# Tuning an antibody Fv against a reactive intermediate/imine deaminase

The target, a reactive intermediate/imine deaminase from Actinomycetes: MTDRIAVSTTDAPPPAHTFSQGVRRGPFLQVSGQGPVDPATSEYLHAGDVKAQTIRTLQNVEAILAAGGATFDDVMMLRVYLTTRDDFGLMNEAYGEFVGARVASGVLPARTTVFTGLPREEMLVEIDALAVLA

The starting antibody Fv: VH: EVQLVESGGGLVQPGGSLRLSCAASGFTSKDLDMHWVRQAPGKGLEWVAYIDEAEDFRSYADSVKGRFTISADTSKNTAYLQMNSLRAEDTAVYYCARNRGPSGVFMKYWGQGTLVTVSS VL: DIQMTQSPSSLSASVGDRVTITCRASQSIDIWLAWYQQKPGKAPKLLIYSTDRLESGVPSRFSGSRSGTDFTLTISSLQPEDFATYYCQQVNHATGTWTFGQGTKVEIK

Predicted complex (target, then binder):
């Protein structure tokens, strides 16, 4: 049984609470839910702009994937959490552009999108990821 | 421009109670997160408690669990430390501190401290 | 519970000296450690966060590093304003708590 290890990088925001940025066991890498947070300052960015927030959030997911030895081509599942249905179209535009450019194989990750409350008022989107490395 | 101001310190008997306040100003986030850190005279820093109001998260050092309660009032941008069953070893300067950013974990912003003296 | 053991507890040094302070964690704490400077009668000041990242406005003579559970603060050439007490501080994500080291007082030789 391969040990379970924390995956950490300063290219993504530190964990705010009792969780890791990512957790890896064997080929499995789970990336914790990320928000539109600046890795250097820990400030929330792009208030009111869900497209820009989606990009920043996916950049944080990407940094943690890279720290675990993965890319978006290794991602099996992305979960997207939005605070309102009104943001769905704009999130889809940003998500499609960002993820599409990073999946060289052409096989897009599975995805679930839900509408829910998030921890901060300024936070419009949260995204987590599960990757499986070859 | 950001500022933290502690108040409520003073002299109190062992077994007594005291409530400290920490007023925050100049921060852009309306959600309140705050640490309390204390320093006994001539001693080192000791972390006491933390609240993240947005995520309804509170934590305490083992030395104060069951006796101290941290809370916040966002309408006043103020965090509180309710200290009960005070002991002589609780005598310290109490600082409030706030993280670099709302999701940060490193204490960038500090108040100037308020003295609590627990003495018979 | 994670305990942080700082060494030395105090040291004497001259202006221009290279100063090294070590903080050892009782168990693995990953990269989430900070260093603070405190002068008498003042609140602590954040110097370094996340092991080796310099806070804005902190001189480049300060640096941080890690080897396993040992974390090191280095002052490459000590200046008069650097005589102070230094604290490491780690974040225990398993318990959501923070722990300071005991401190290291840097004094004029």
């Amino acid at each position: 049984m391969t040990d379970r290890i924390a995956v950490s990088t300063t290219d993504a925001p530190p964990p705010a609470h009792t969780f890791s940025q990512g957790v890896r066991r064997g080929p499995f890498l789970q990336v914790s839910g990320q928000g539109p947070v600046d890795p250097a300052t820990s400030e929330y960015l792009h208030a009111g702009d869900v497209k820009a927030q989606t990009i920043r959030t996916l950049q944080n997911v990407e940094a943690i994937l890279a720290a675990g030895g993965a890319t978006f081509d290794d991602v099996m599942m992305l979960r997207v959490y939005l605070t309102t249905r009104d943001d769905f179209g704009l999130m889809n535009e940003a998500y499609g552009e960002f993820v599409g450019a990073r999946v060289a194989s052409g096989v897009l990750p599975a995805r679930t999108t839900v509408f829910t409350g998030l921890p901060r008022e300024e936070m419009l989107v949260e995204i987590d990821a599960l990757a499986v490395l070859a | 421009e950001v500022q933290l101001v502690e108040s409520g310190g003073g002299l109190v008997q062992p077994g007594g109670s005291l409530r400290l306040s920490c007023a925050a100003s100049g921060f852009t986030s309306k959600d309140l997160d705050m640490h309390w850190v204390r320093q006994a005279p001539g001693k080192g820093l000791e972390w006491v408690a933390y609240i993240d109001e947005a995520e309804d998260f509170r934590s305490y050092a083992d030395s104060v669990k069951g006796r101290f309660t941290i809370s916040a009032d966002t309408s006043k941008n103020t965090a509180y430390l309710q200290m009960n069953s005070l002991r002589a070893e609780d005598t310290a300067v109490y600082y409030c501190a706030r993280n670099r950013g709302p999701s940060g974990v490193f204490m960038k912003y500090w108040g100037q401290g308020t003295l609590v003296t627990v003495s018979s | 519970d994670i305990q942080m053991t700082q060494s030395p507890s105090s040291l004497s040094a001259s202006v221009g000296d290279r100063v090294t302070i070590t903080c050892r964690a009782s168990q693995s704490i990953d990269i989430w450690l900070a260093w603070y400077q405190q002068k008498p009668g003042k609140a602590p000041k954040l110097l370094i966060y996340s092991t080796d990242r310099l806070e804005s406005g902190v001189p480049s003579r300060f640096s941080g590093s890690r080897s396993g559970t040992d974390f090191t603060l280095t002052i490459s050439s000590l200046q008069p304003e650097d005589f102070a007490t230094y604290y490491c501080q780690q974040v225990n994500h398993a318990t959501g708590t923070w722990t300071f080291g005991q401190g290291t007082k840097v004094e004029i030789k």

The site comprised three stretches of target loop, roughly Ser8 to Gln21, Val37 to Tyr44 and Pro119 to Glu122. Initially, heavy-chain CDR-H2 met His17 and Arg120, CDR-H3 lay along Ala40 to Tyr44, and the light chain covered Ser8 to Pro15.

Numbering runs sequentially along each chain, and residues without a chain label belong to the target. All structures and changes in binding came from computation, not experiment.

## Round 1

Lysine in place of heavy-chain Arg100 (CDR-H3), with threonine in place of light-chain Asp30 (CDR-L1), was predicted to strengthen binding. The arginine had hydrogen-bonded to the Ala40 backbone, whereas lysine rested against Thr41. Threonine only grazed Ser8, the aspartate's former hydrogen-bond partner. These contacts did not explain the gain. Both mutations entered the running best.

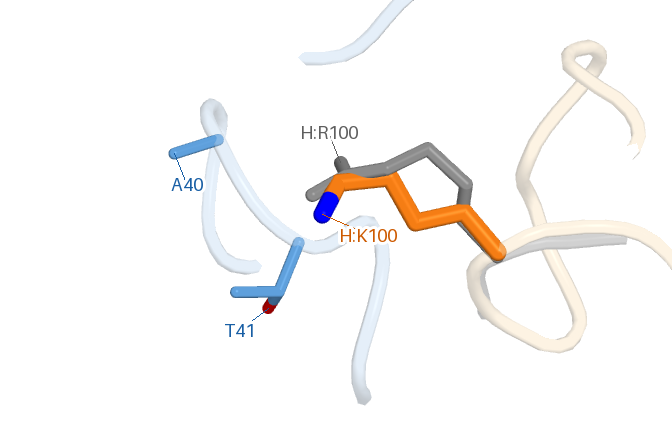
Heavy-chain Arg100 to lysine near Ala40 and Thr41, with the old side chain gray, the new one orange and target residues blue. Throughout, dashed lines are the polar contacts of just the one model drawn; the description keeps to bonds found in a majority of the models.

## Round 2

Tryptophan in place of heavy-chain Glu55 (CDR-H2) and arginine in place of heavy-chain Ser103 (CDR-H3) were together disfavored by the calculation. Tryptophan added packing against Ala16 and Phe19 but gave up a hydrogen bond to His17 and a salt bridge to Arg120. The new arginine brought positive charge close to Arg120, so electrostatics may have outweighed the packing.

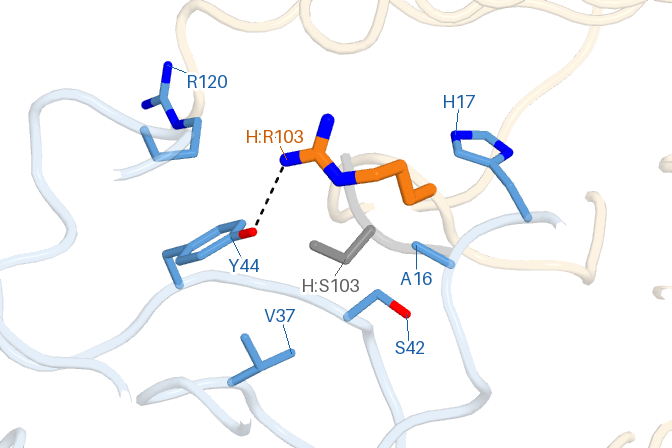
Heavy-chain Ser103 to arginine, with Ala16, His17, Tyr44 and Arg120.

## Round 3

With serine in place of heavy-chain Gly104 (CDR-H3) and threonine in place of light-chain Arg53 (CDR-L2), the design was expected to be a much weaker binder. The long arginine had lain against Thr10 and bonded to its backbone; threonine held no lasting contact. Serine merely brushed Pro14 and Ser42.

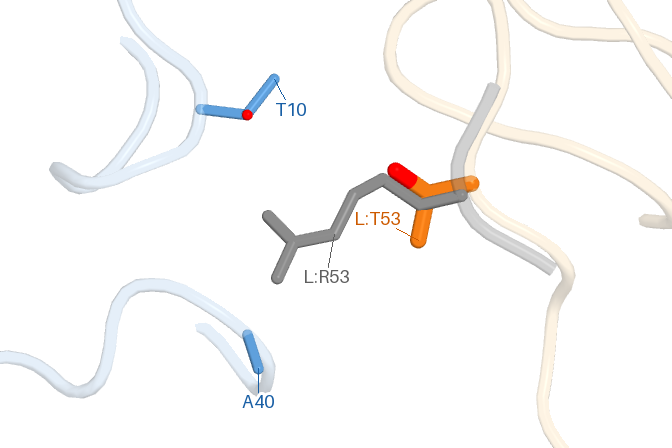
Light-chain Arg53 to threonine, with Thr10 and Ala40.

## Round 4

Phenylalanine in place of light-chain His93 (CDR-L3) was predicted to be harmful. Both rings sat against Pro15, but only histidine could hydrogen-bond to the His17 backbone. Ring shape alone seemed insufficient.

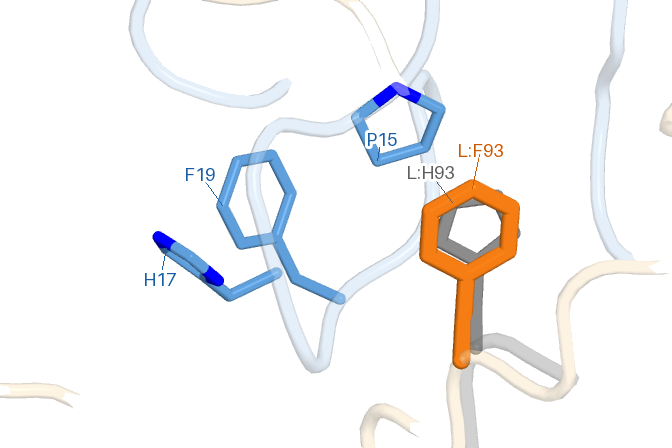
Light-chain His93 to phenylalanine, with Pro15, His17 and Phe19.

## Round 5

Serine in place of heavy-chain Gly104, now alone, was predicted to weaken binding. It made no substantial contact, and neighboring heavy-chain Val105 again lost Pro14, suggesting that glycine allowed a useful loop shape. The drop was smaller than in round 3, so removing the light-chain arginine had probably cost something too.

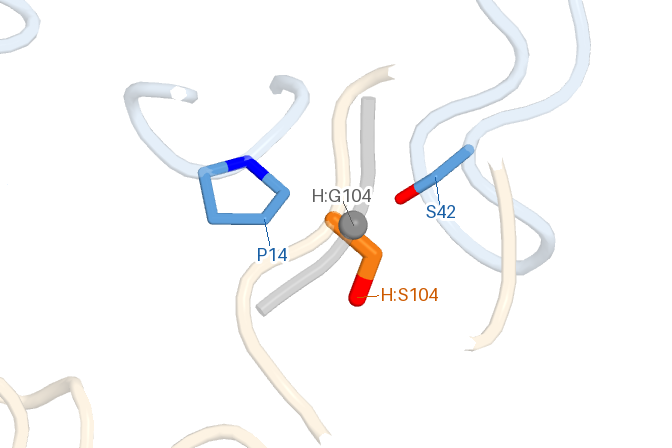
Heavy-chain Gly104 to serine, with Pro14 and Ser42.

## Round 6

The calculation strongly disfavored histidine in place of heavy-chain Phe57 (CDR-H2) combined with valine in place of heavy-chain Gly101 (CDR-H3). Histidine kept His17 but lost Thr18. Valine pressed on Ser42 and Glu43, which glycine had only skimmed, while heavy-chain Pro102 lost Glu43 and Tyr44. The added bulk may have displaced the loop, though neither mutation was tested alone.

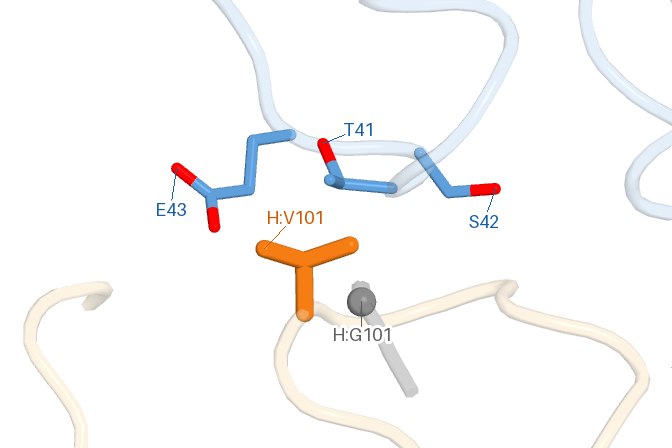
Heavy-chain Gly101 to valine, with Thr41, Ser42 and Glu43.

## Round 7

Restoring arginine in place of heavy-chain Lys100 was predicted to be harmful. The Ala40 backbone bond returned, but packing on Thr41 disappeared, as did a salt bridge between heavy-chain Lys30 and Glu121. This reversal supported lysine as a contributor in round 1.

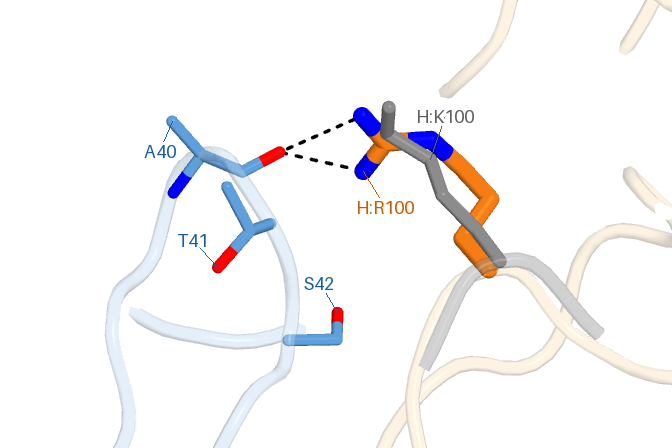
Heavy-chain Lys100 to arginine, with Ala40, Thr41 and Ser42.

## Round 8

Proline in place of light-chain Ile31 (CDR-L1) gave what was expected to be a stronger binder. Proline retained Ser8 and Thr10 but lost Thr9, and several heavy-chain contacts rearranged. Because its ring restricts the backbone, it may have steadied the loop. This design became the running best.

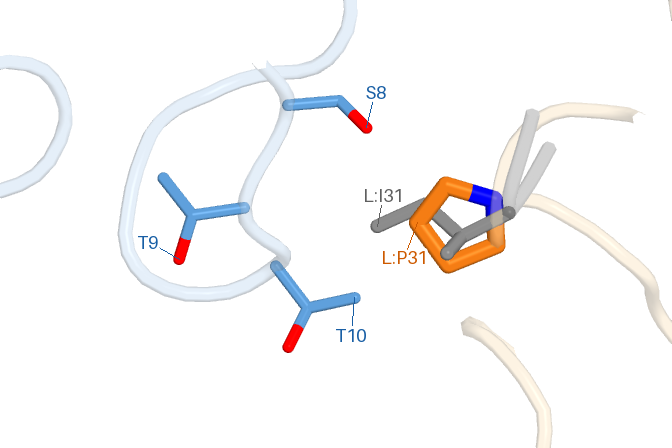
Light-chain Ile31 to proline, with Ser8, Thr9 and Thr10.

## Round 9

Tryptophan in place of heavy-chain Asp31 (CDR-H1), alongside phenylalanine in place of light-chain His93, was predicted to weaken binding. The aspartate had formed a salt bridge with Arg120 while lying near the like-charged Glu122; tryptophan scarcely reached Pro119. Phenylalanine kept the Pro15 contact but had already been disfavored alone, leaving tryptophan's share uncertain.

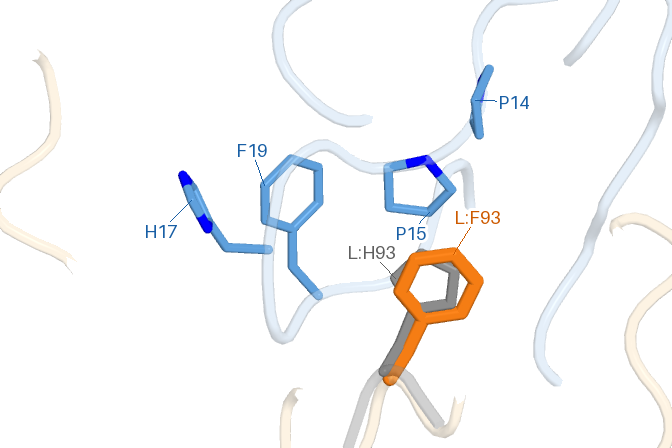
Light-chain His93 to phenylalanine, with Pro14, Pro15, His17 and Phe19.

## Round 10

Phenylalanine in place of light-chain Tyr49, a framework residue, was disfavored by the calculation. Either ring lay against Ala40, but heavy-chain Gly101 lost its backbone bond to Thr41. The tyrosine had bonded to the Ala40 backbone in several other models, so its hydroxyl may have helped position this region.

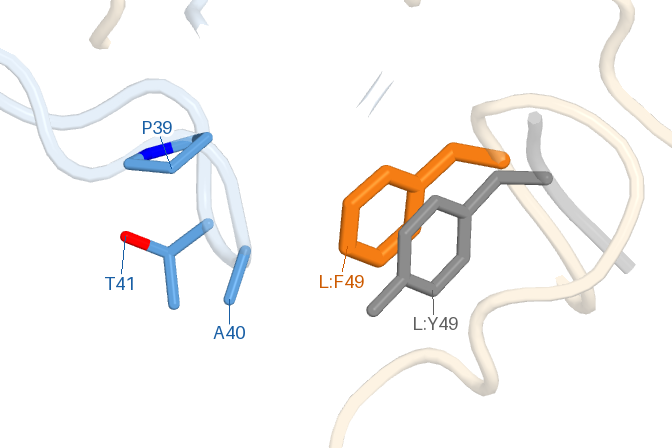
Light-chain Tyr49 to phenylalanine, with Pro39, Ala40 and Thr41.

## Round 11

Asparagine in place of heavy-chain Asp52 (CDR-H2), with serine in place of light-chain Pro31, was predicted to be very harmful. The aspartate had engaged both His17 and Arg120, and the proline Ser8 and Thr10. The variant could not be placed reliably on the target, so its contacts remained unknown.

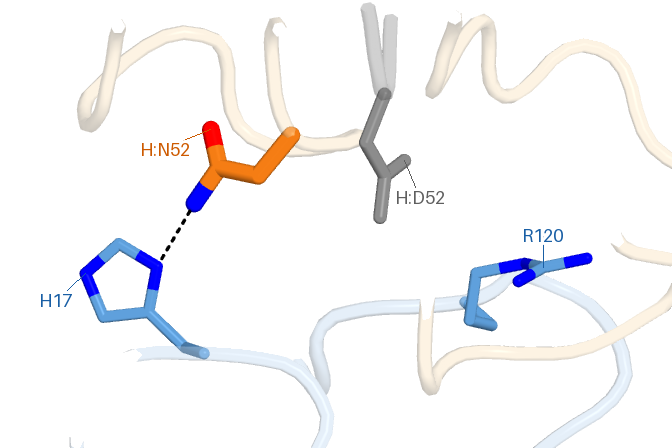
Heavy-chain Asp52 to asparagine, with His17 and Arg120.

## Round 12

Tyrosine in place of heavy-chain Asp31 was predicted to be harmless, though no improvement, and was not kept. Tyrosine found no stable partner. Losing the Arg120 salt bridge may have been offset by relieving repulsion from Glu122.

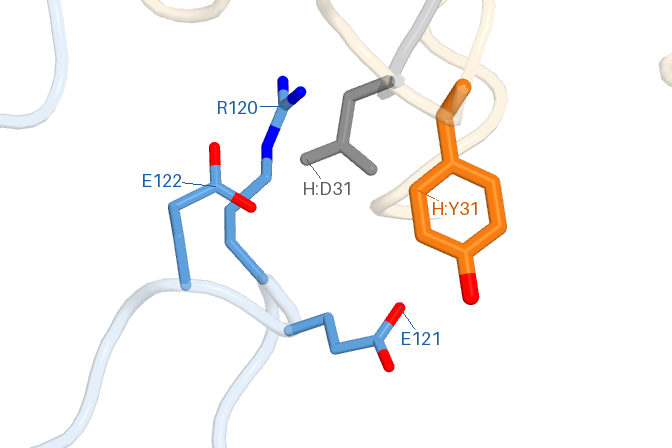
Heavy-chain Asp31 to tyrosine, with Arg120, Glu121 and Glu122.

## Round 13

A design with asparagine in place of both heavy-chain Asp52 and heavy-chain Phe57 was expected to be a weaker binder. Heavy-chain Asn57 touched His17 and added a hydrogen bond, but heavy-chain Asn52 lost the aspartate's bonds to His17 and Arg120. As in round 11, removing that negative charge was a plausible, though not isolated, cause.

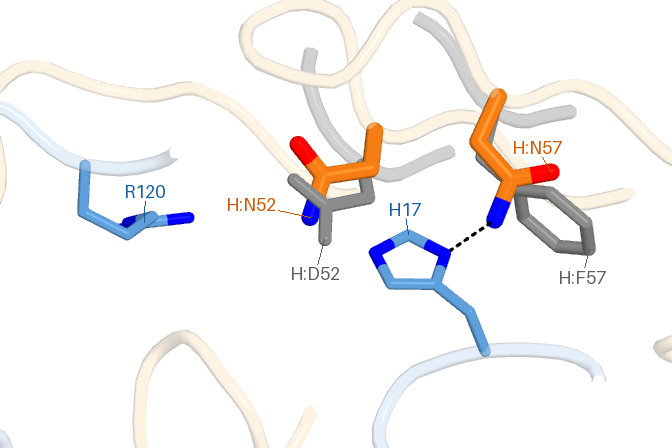
Heavy-chain Asp52 and Phe57, each changed to asparagine, with His17 and Arg120.

## Round 14

Histidine in place of heavy-chain Lys30 (CDR-H1) and leucine in place of heavy-chain Ser103 were jointly predicted to weaken binding. Histidine, like the lysine here, hardly touched Glu121. Leucine lay against Ala16 and Ser42 without the serine's hydrogen bond to Arg120 and, like arginine earlier, may have been too large.

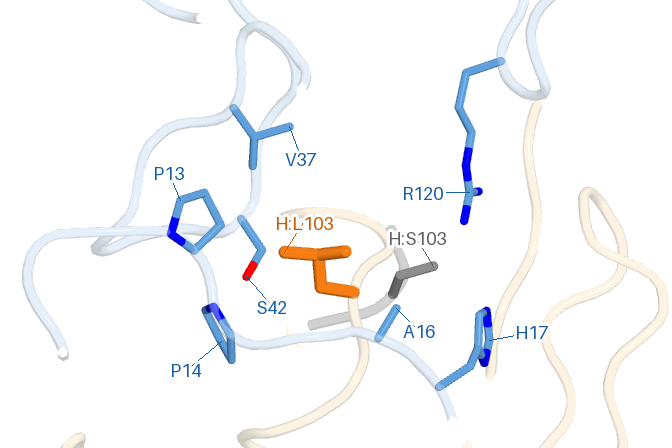
Heavy-chain Ser103 to leucine, with Ala16, Val37, Ser42 and Arg120.

## Round 15

Leucine in place of light-chain His93 was strongly disfavored by the calculation. Histidine's only contact in the running best was packing on Pro15, which leucine preserved, so local contacts did not explain the drop. Taken with phenylalanine, the result suggested a preference for a flat, polar ring.

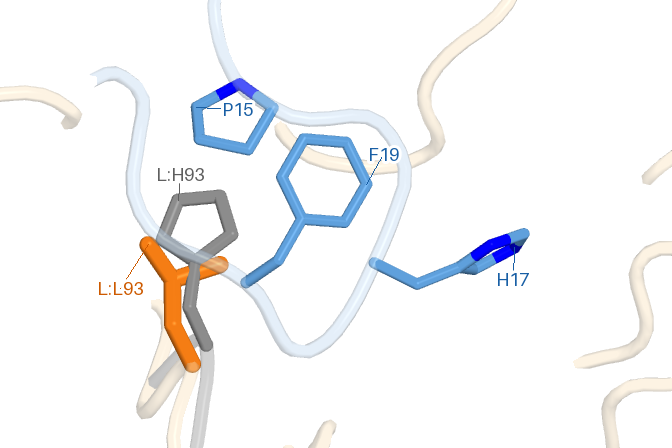
Light-chain His93 to leucine, with Pro15, His17 and Phe19.

## Round 16

Phenylalanine in place of heavy-chain Asn99 (CDR-H3), plus proline in place of light-chain Tyr49, was predicted to weaken binding greatly. Phenylalanine lost the asparagine's faint contacts with Ala40 to Ser42, and proline retained little of the tyrosine's packing on Ala40. Either could have distorted the antibody beside this target loop.

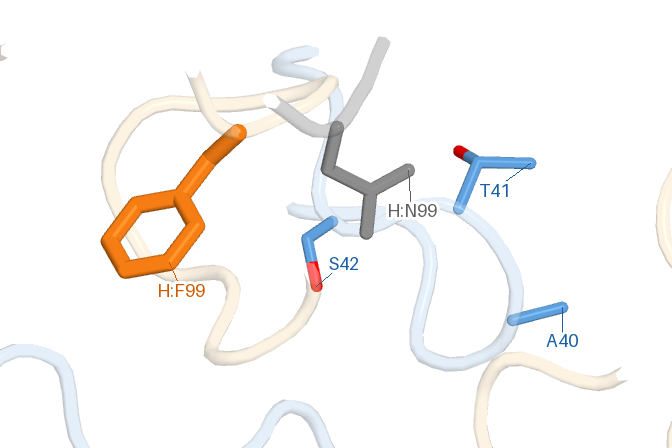
Heavy-chain Asn99 to phenylalanine, with Ala40, Thr41 and Ser42.

## Round 17

Tyrosine in place of heavy-chain Asp31, together with alanine in place of heavy-chain Ser103, was predicted to be helpful. Alanine exchanged the serine's contacts with Ala16 and Arg120 for packing against Val37, Ser42 and Tyr44 and a backbone-to-backbone bond with Ser42. Tyrosine replaced the aspartate's salt bridge with packing on Arg120 and bonded to the Glu121 backbone. Since tyrosine alone had been neutral, the gain probably depended on alanine, by itself or in partnership. Both mutations were kept.

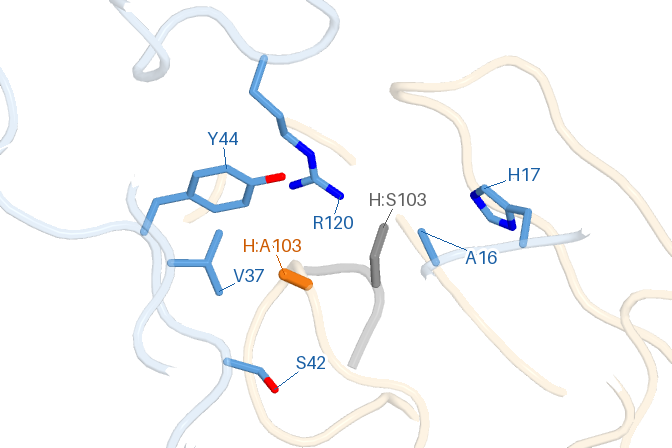
Heavy-chain Ser103 to alanine, with Ala16, Val37, Ser42, Tyr44 and Arg120.

## The final design

The best design overall came from round 17: VH: EVQLVESGGGLVQPGGSLRLSCAASGFTSKYLDMHWVRQAPGKGLEWVAYIDEAEDFRSYADSVKGRFTISADTSKNTAYLQMNSLRAEDTAVYYCARNKGPAGVFMKYWGQGTLVTVSS VL: DIQMTQSPSSLSASVGDRVTITCRASQSITPWLAWYQQKPGKAPKLLIYSTDRLESGVPSRFSGSRSGTDFTLTISSLQPEDFATYYCQQVNHATGTWTFGQGTKVEIK

It carried heavy-chain Tyr31, Lys100 and Ala103 and light-chain Thr30 and Pro31. Its interface was modelled with confidence, and it was expected to be a much stronger binder than the starting antibody.

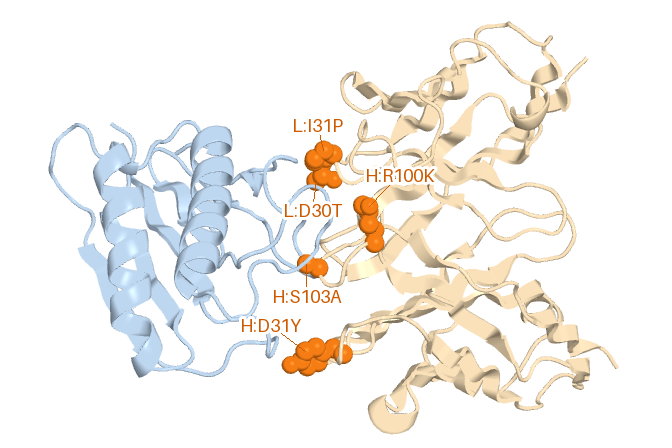
The final complex, with the target pale blue, the antibody pale orange and side chains differing from the start as orange spheres.

## What this target wants

Around His17 and Arg120, the predictions favored acidic heavy-chain Asp52 and Glu55, with heavy-chain Phe57 covering His17 and Thr18. Heavy-chain Tyr31 suited Arg120 and Glu121 when accompanied by heavy-chain Ala103.

Along Val37 to Tyr44, they favored a compact CDR-H3: glycines at heavy-chain positions 101 and 104, proline at 102 and alanine at 103, preceded by lysine rather than arginine at 100.

On the light chain, they favored proline at 31 against Ser8 and Thr10, histidine at 93 against Pro15, tyrosine at 49 beside Ala40 and a long, polar arginine at 53 reaching Thr10. Light-chain Trp32 covered Pro14, Pro15 and Gln21 but was never varied.

The predictions argued against enlarging the small CDR-H3 residues, adding positive charge beside Arg120, removing the CDR-H2 acids, and replacing the polar rings of light-chain Tyr49 and His93 with nonpolar side chains. The warnings about charge rested only on paired mutations and were less certain.